# A nanobody against the tRNA threonylcarbamoyladenosine biosynthesis protein TsaE from a Chlamydiota bacterium

Target, TsaE (possibly one domain of the protein): MITSSPSETQREGMRLARTLLPGSLVALFGDLGAGKTTLVKGIITELTSLSMDEIPSPTFTYLHTYEATPPIFHFDLYRLQNASDFTQMGFLDYFSEGGICLIEWPERIASILPKNTLTVTLSHLENGRRKIDVCES

Binder, the starting nanobody of 116 residues: QVQLQESGGGLVQAGGSLRLSCVASGRSISKLDTVWFRQAPGKERKFVAAISDEEIQYAESVKGRFTISRDNAKNTVHLQMNSLKPEDTAVYYCHSFDEPERLSYWGKGTQVTVSS

The predicted pose of the binder on its target:
Amino acid sequence: MITSSPSETQREGMRLARTLLPGSLVALFGDLGAGKTTLVKGIITELTSLSMDEIPSPTFTYLHTYEATPPIFHFDLYRLQNASDFTQMGFLDYFSEGGICLIEWPERIASILPKNTLTVTLSHLENGRRKIDVCES
Amino acid sequence: QVQLQESGGGLVQAGGSLRLSCVASGRSISKLDTVWFRQAPGKERKFVAAISDEEIQYAESVKGRFTISRDNAKNTVHLQMNSLKPEDTAVYYCHSFDEPERLSYWGKGTQVTVSS
Repeated sequence: MITSSPSETQREGMRLARTLLPGSLVALFGDLGAGKTTLVKGIITELTSLSMDEIPSPTFTYLHTYEATPPIFHFDLYRLQNASDFTQMGFLDYFSEGGICLIEWPERIASILPKNTLTVTLSHLENGRRKIDVCES
Repeated sequence: QVQLQESGGGLVQAGGSLRLSCVASGRSISKLDTVWFRQAPGKERKFVAAISDEEIQYAESVKGRFTISRDNAKNTVHLQMNSLKPEDTAVYYCHSFDEPERLSYWGKGTQVTVSS
């Protein structure tokens, strides 16, 4: 899937959200600025009816939770070192809460991701375009 | 190797004040983004305050009561905690991120106990 704008990336997130079930985990790979947060905001918008402006970026906080049915747990692990830190912070329990987990920068916890985790990879292309690849792990 | 050491915790009555310090070694604190987290037993670690070159942020529950600052000469980040409440009782952890190296570090934590 190739997108040509943030709006298209958001719509792809909304489309992806319709495939998610309670207990789904989505691991989002890609470099800084590749559109992971825009895609995540599209997913959250579809699942909660919040606007883009009501969906904050999890700067420094590592986790933002959304009240929904099922609940949504948005992780940004950019500043986290490894899976041990994730567990010590008490975050592992969220994988079994029956919510939808959206994980940016999952590389640091790859060793503890469940087998059925949906892997999404975002890449920069020329002229502001993005490539979005979705694969079950 | 970067190491972080917290100090300044202790027992204090509600309404009192404490000043936490996080001393860095192995790297200048001016090169690090530094965050205070806190963790009550059986709970996840929760964000308290952050300081970087670009901004300072606070959790809503501590705004107006806590102040984060850096002292580059002493290679130290401080958390001034005023008007303490029993809900502030936790182990407080200093966490730093070295953006160019893409490495993060944790201190061992300092206990803060606020009695009513």

## The site and the starting interface

TsaE is a bacterial ATPase that takes part in a universal modification of tRNA. Residues in both chains are numbered sequentially from the first one shown. The target's binding surface had three parts: a loop with F60, T61 and Y62; a second loop with Y78, R79, L80 and Q81; and a helical region that included D85, Q88, M89 and D93, with R108 at the edge of the site.

The starting nanobody met this surface with all three CDRs and part of its framework. In CDR1, D33 formed a salt bridge with target R79, and V35 lay against F60. In CDR2, A50, E55 and Q57 all touched F60. In CDR3, H95 hydrogen-bonded to Y62, F97 covered Y78 and R79, E99 hydrogen-bonded to Y78, and R102 rested on Y78 close to R108. Framework residues F37, R45 and W106 gathered around M89, and W106 also hydrogen-bonded to D85.

Every complex described here is a computed model, and every change in affinity was inferred from such models rather than measured at the bench. Each variant was compared with the template, meaning the best design up to that point.

## The CDR2 edge beside F60

The first variant carried Q57->K, and its predicted affinity rose. Q57, on the CDR2 edge, had packed against the target's F60. The lysine made only light contact with S57 and F60, so the contacts do not account for the gain. The substitution added a positive charge and a longer chain at the rim of the site. Q57->K was carried forward into the template.

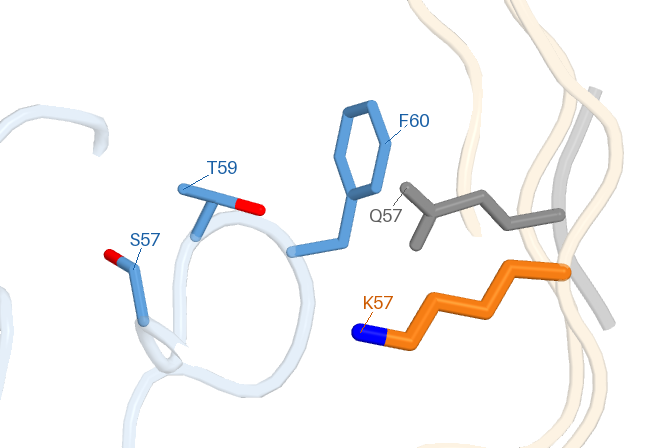
Close-up of Q57->K, with the old side chain in gray, the new one in orange and target residues S57, T59 and F60 in blue. Dashes in these pictures mark polar contacts in a single prediction; the text goes by what most predictions agree on, which may be fewer bonds.

## CDR1 and the far end of CDR3

The next variant combined D33->V in CDR1 with L103->Y in CDR3, and predicted affinity fell sharply. In the template, D33 touched F60 and held its salt bridge with R79, while L103 had only slight contact with Q81. Neither new side chain was placed reliably in the model. Valine has no charge to offer R79, which probably hurt, but the pair alone cannot show how much each substitution contributed. The template was kept.

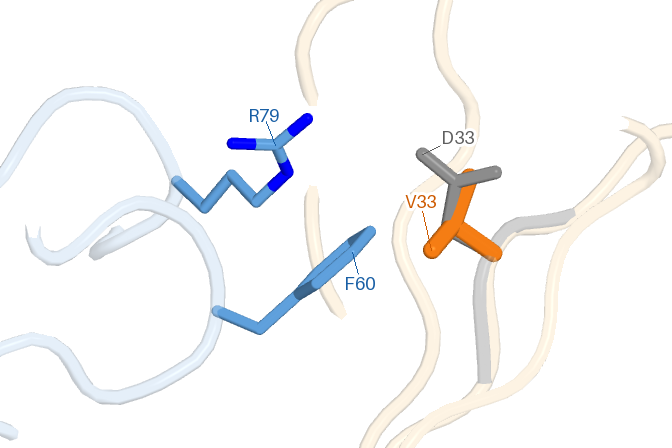
Close-up of D33->V laid onto the earlier design's pose, with target residues F60 and R79.

L103->E was then tried by itself, and again the predicted affinity dropped steeply. The leucine had done little more than graze Q81, and the glutamate had no dependable position in the model. So small a contact does not explain so large a loss, and the cause remains open. The template did not change.

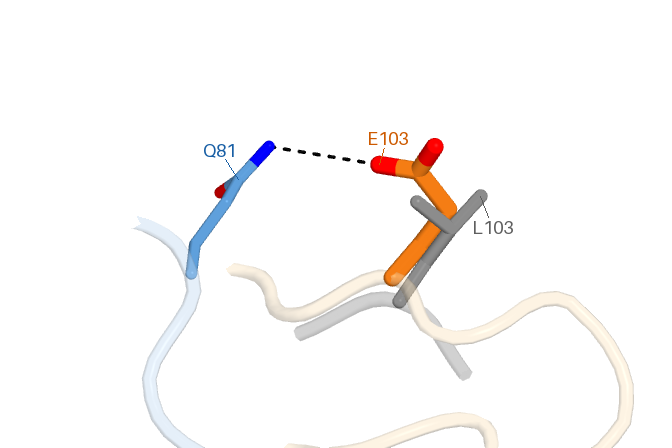
Close-up of L103->E, with target residue Q81.

D33->S tested CDR1 alone. Predicted affinity fell sharply. The serine kept only faint contact with F60 and R79, and the salt bridge was gone. Serine is small and uncharged, so the likeliest reason is the loss of the negative charge facing the target's arginine. The aspartate stayed in the template.

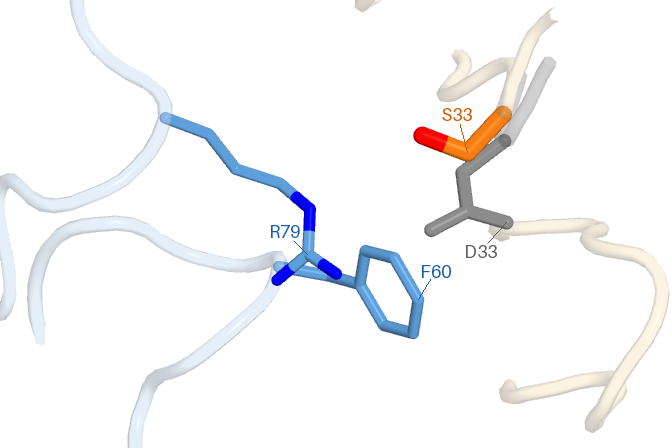
Close-up of D33->S, with target residues F60 and R79.

## The CDR3 contacts with the Y78–Q81 loop

E99->D/S104->G altered two CDR3 positions at once, and a large fall in predicted affinity followed. In the template, E99 packed on Y78 and hydrogen-bonded to it, while the side chain of S104 hydrogen-bonded to the backbone of R79. Neither replacement could be placed with confidence. Glycine has no side chain with which to make the serine's bond, and aspartate is shorter than glutamate; either change could have done the damage. The template was retained.

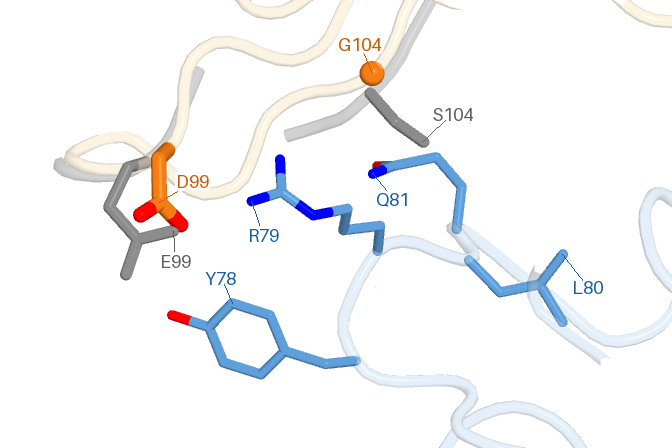
Close-up of E99->D/S104->G, with target residues Y78, R79, L80 and Q81.

With E99->F, a substitution at position 99 alone, predicted affinity also fell far below the template's. The glutamate's hydrogen bond to Y78 was lost, and the phenylalanine had no well-defined place in the model. An aromatic ring might have been expected to suit a tyrosine, but phenylalanine cannot hydrogen-bond through its side chain, which may be why it failed to replace glutamate here. E99 remained.

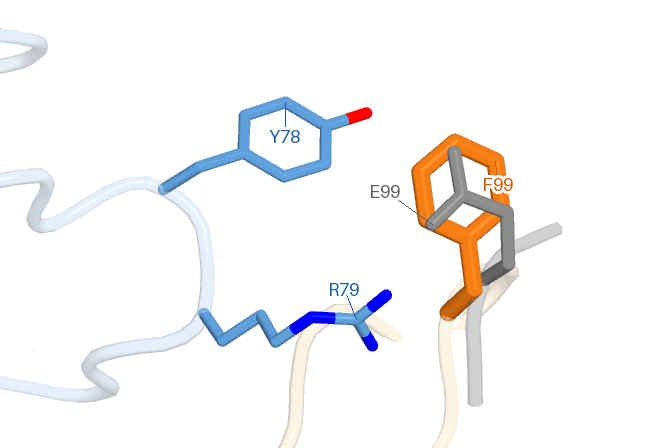
Close-up of E99->F, with target residues Y78 and R79.

## The start of CDR3, between Y62 and M89

H95->F changed the first position of CDR3, and predicted affinity rose. H95 had packed on the target's Y62 and hydrogen-bonded to it. The phenylalanine gave up that bond and packed instead on D85 and M89. Nearby framework contacts were rearranged: R45 gained contact with Q88, while E44 lost its hydrogen bond to Y94 and came close to D93, which has the same charge. A plausible reason for the net gain is that a greasy ring suits the methionine better than histidine does. H95->F joined Q57->K in the template.

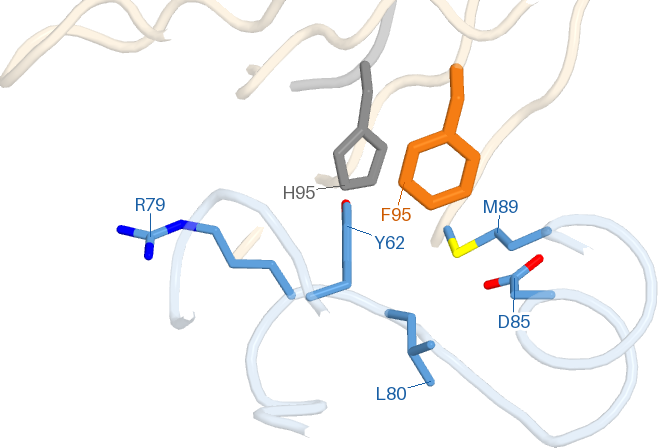
Close-up of H95->F, with target residues Y62, R79, L80, D85 and M89.

## The middle of CDR2

In the variant with I51->L, predicted affinity was essentially unchanged. The isoleucine had only brushed F60, and the leucine made no lasting contact with the target. The two side chains are similar in size and both hydrophobic, so a neutral result fits a position with so little to do at the interface. The substitution was not carried forward.

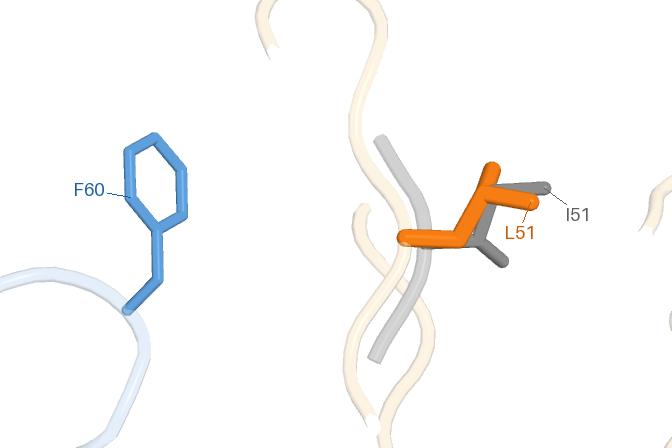
Close-up of I51->L, with target residue F60.

## CDR3 from position 95 to position 102

F95->N put a polar side chain at the start of CDR3, and predicted affinity fell. The asparagine hydrogen-bonded to Y62, as the original histidine had, but the packing on D85 and M89 disappeared. The whole pose also shifted: E44 regained its hydrogen bond to Y94, while R45 lost Q88 and F97 lost L80. The likely lesson is that a polar contact with Y62 was worth less than hydrophobic cover over M89, although the shift blurs the comparison. F95 was kept.

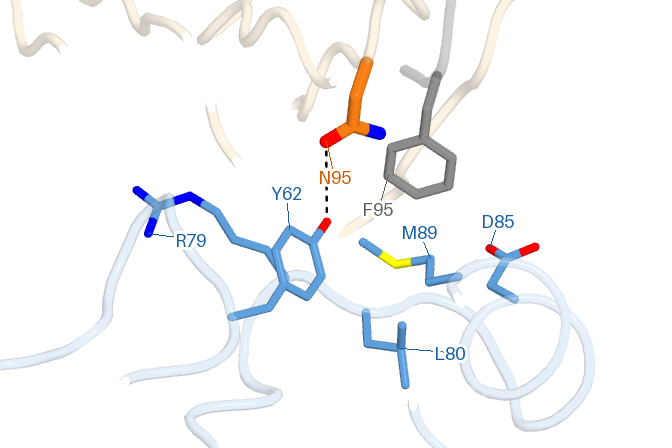
Close-up of F95->N, with target residues Y62, R79, L80, D85 and M89.

R102->S, near the far end of CDR3, brought a steep fall in predicted affinity. R102 had packed on the target's R108 despite their matching charges. Serine removed the repulsion, yet it could not be placed reliably. It is probably too small to replace the surface that arginine covered. The template stayed as it was.

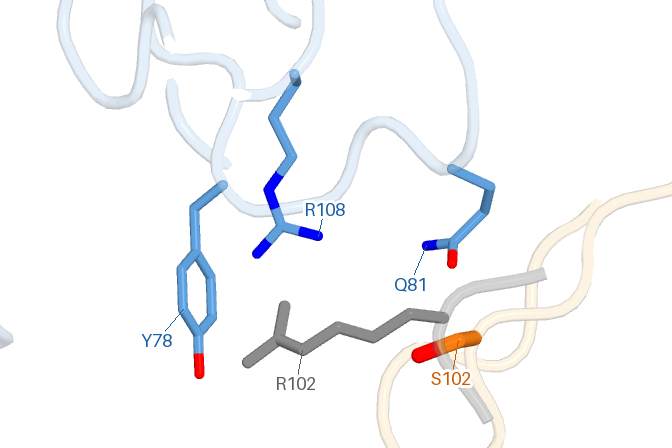
Close-up of R102->S, with target residues Y78, Q81 and R108.

At the same position, R102->K also lowered predicted affinity by a wide margin. The lysine kept the positive charge and stayed near R108, but it did not pack there. Charge alone was therefore not enough; the broader, flatter end of arginine may be what this spot uses. Arginine was retained.

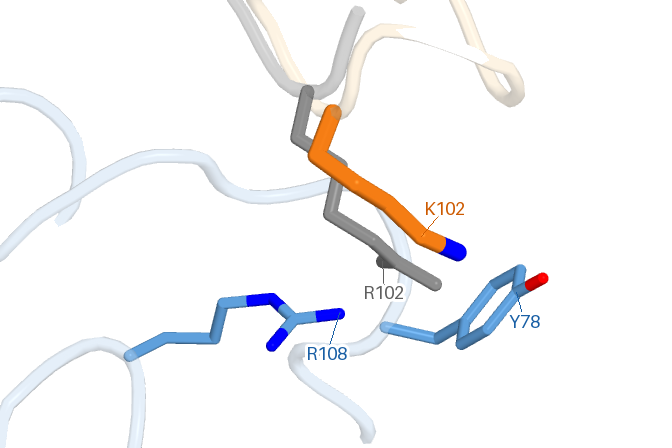
Close-up of R102->K, with target residues Y78 and R108.

## CDR2 against F60 and T61, and CDR3 beside Q81

E55->D shortened an acidic CDR2 side chain, and predicted affinity held about level. Glutamate and aspartate both packed on F60. They share a charge and differ modestly in length, which is consistent with the small effect. The template kept E55.

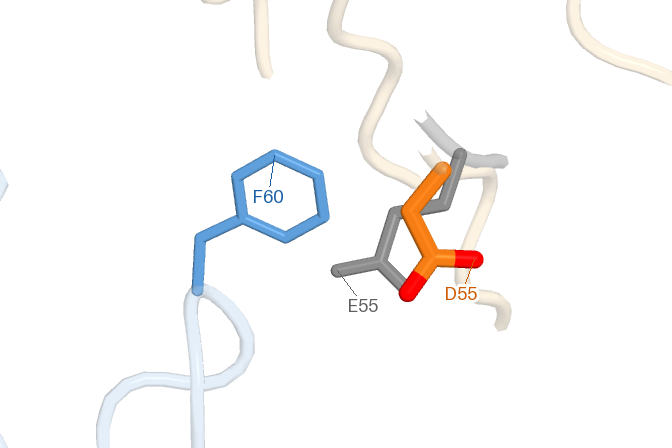
Close-up of E55->D, with target residue F60.

K57->L returned to the CDR2 edge, where predicted affinity fell sharply. In the current template, K57 packed on both F60 and T61; the leucine had no reliable position. Leucine is hydrophobic enough to suit F60, but it is shorter than lysine and has no polar end to face water at the rim, which may explain the loss. K57 remained.

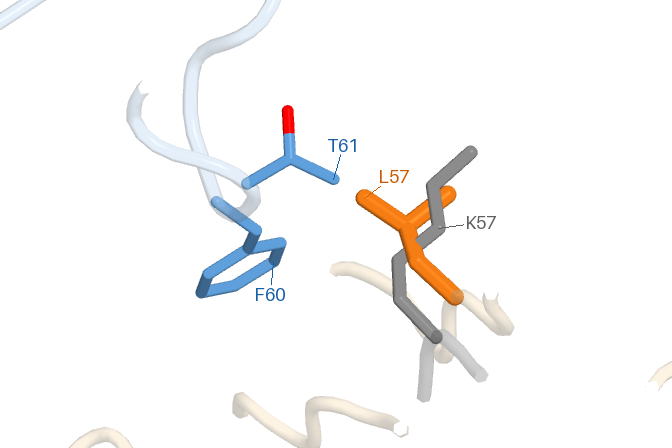
Close-up of K57->L, with target residues F60 and T61.

K57->Q restored the starting residue at this position, and predicted affinity fell, though less severely than with leucine. The glutamine still packed on F60 but lost T61, while D33 gained packing on R79. This agrees with the earlier result for the reverse change: the longer, charged lysine was preferred at 57 whether position 95 held histidine or phenylalanine. Lysine stayed in the template.

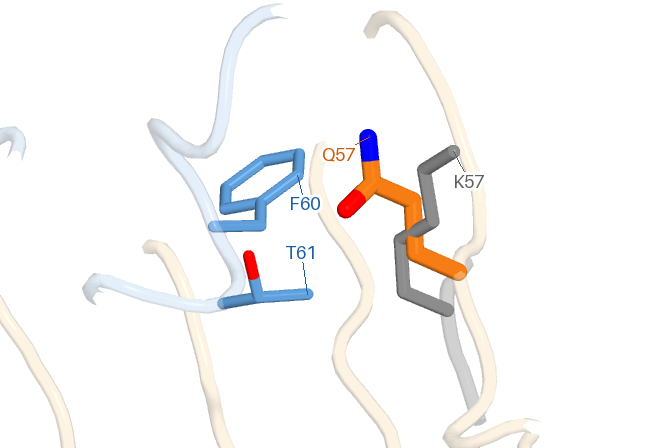
Close-up of K57->Q, with target residues F60 and T61.

D53->G/L103->E paired a CDR2 substitution with one in CDR3, and predicted affinity rose. Position 53 made no steady contact with the target before or after the change, and E103 only skimmed Q81, much as L103 had. The contacts therefore do not explain the gain. L103->E had done badly alone, but in a template that still had H95, so the credit could belong to D53->G, to the pairing or to the altered surroundings. Both substitutions entered the template.

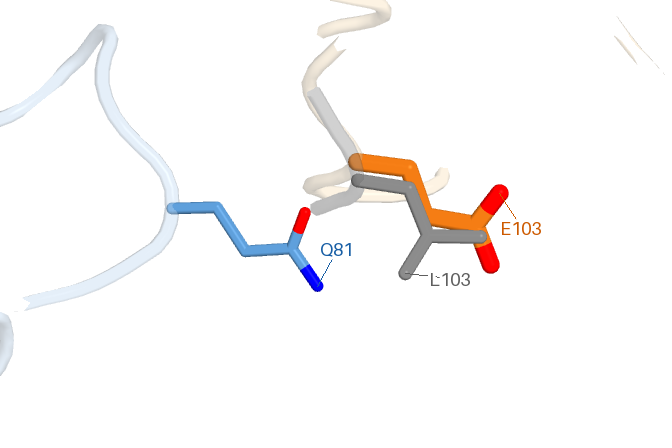
Close-up of L103->E from the D53->G/L103->E variant, with target residue Q81.

The best design overall was this last one, which carried Q57->K, H95->F, D53->G and L103->E, and its predicted affinity was far above that of the starting nanobody: QVQLQESGGGLVQAGGSLRLSCVASGRSISKLDTVWFRQAPGKERKFVAAISGEEIKYAESVKGRFTISRDNAKNTVHLQMNSLKPEDTAVYYCFSFDEPERESYWGKGTQVTVSS

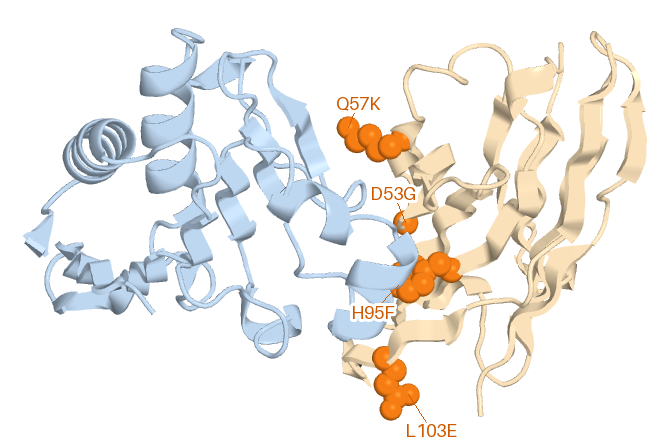
The whole final complex, with the target in pale blue, the binder in pale orange and the side chains that differ from the start as orange spheres.

## What this target wants from a binder

The predictions favor an acidic residue at position 33, where D33 pairs with the target's R79; serine lost that bridge and was much worse, and valine failed in a paired variant. At position 57 they favor a long, positively charged side chain lying along F60 and T61, with glutamine weaker and leucine weaker still.

In CDR3, they favor an aromatic, hydrophobic residue at position 95 over D85 and M89, in preference to histidine or asparagine. Glutamate is the best-supported choice at 99, where it hydrogen-bonds to Y78; phenylalanine was much worse, and aspartate was tested only alongside S104->G. Arginine is favored at 102 even though it sits near R108, since neither serine nor lysine could stand in for it.

Positions 51 and 55 tolerated close relatives, so they offer little to gain from such swaps. Positions 53 and 103 are unsettled: their joint change helped, but its parts were never separated in that template. The framework contacts around M89, made by F37, R45 and W106, persisted in the final model but were never varied, so their importance is only suggested. Overall, the predictions advise against giving up the charge facing R79, the hydrogen bond to Y78 or the hydrophobic cover over M89.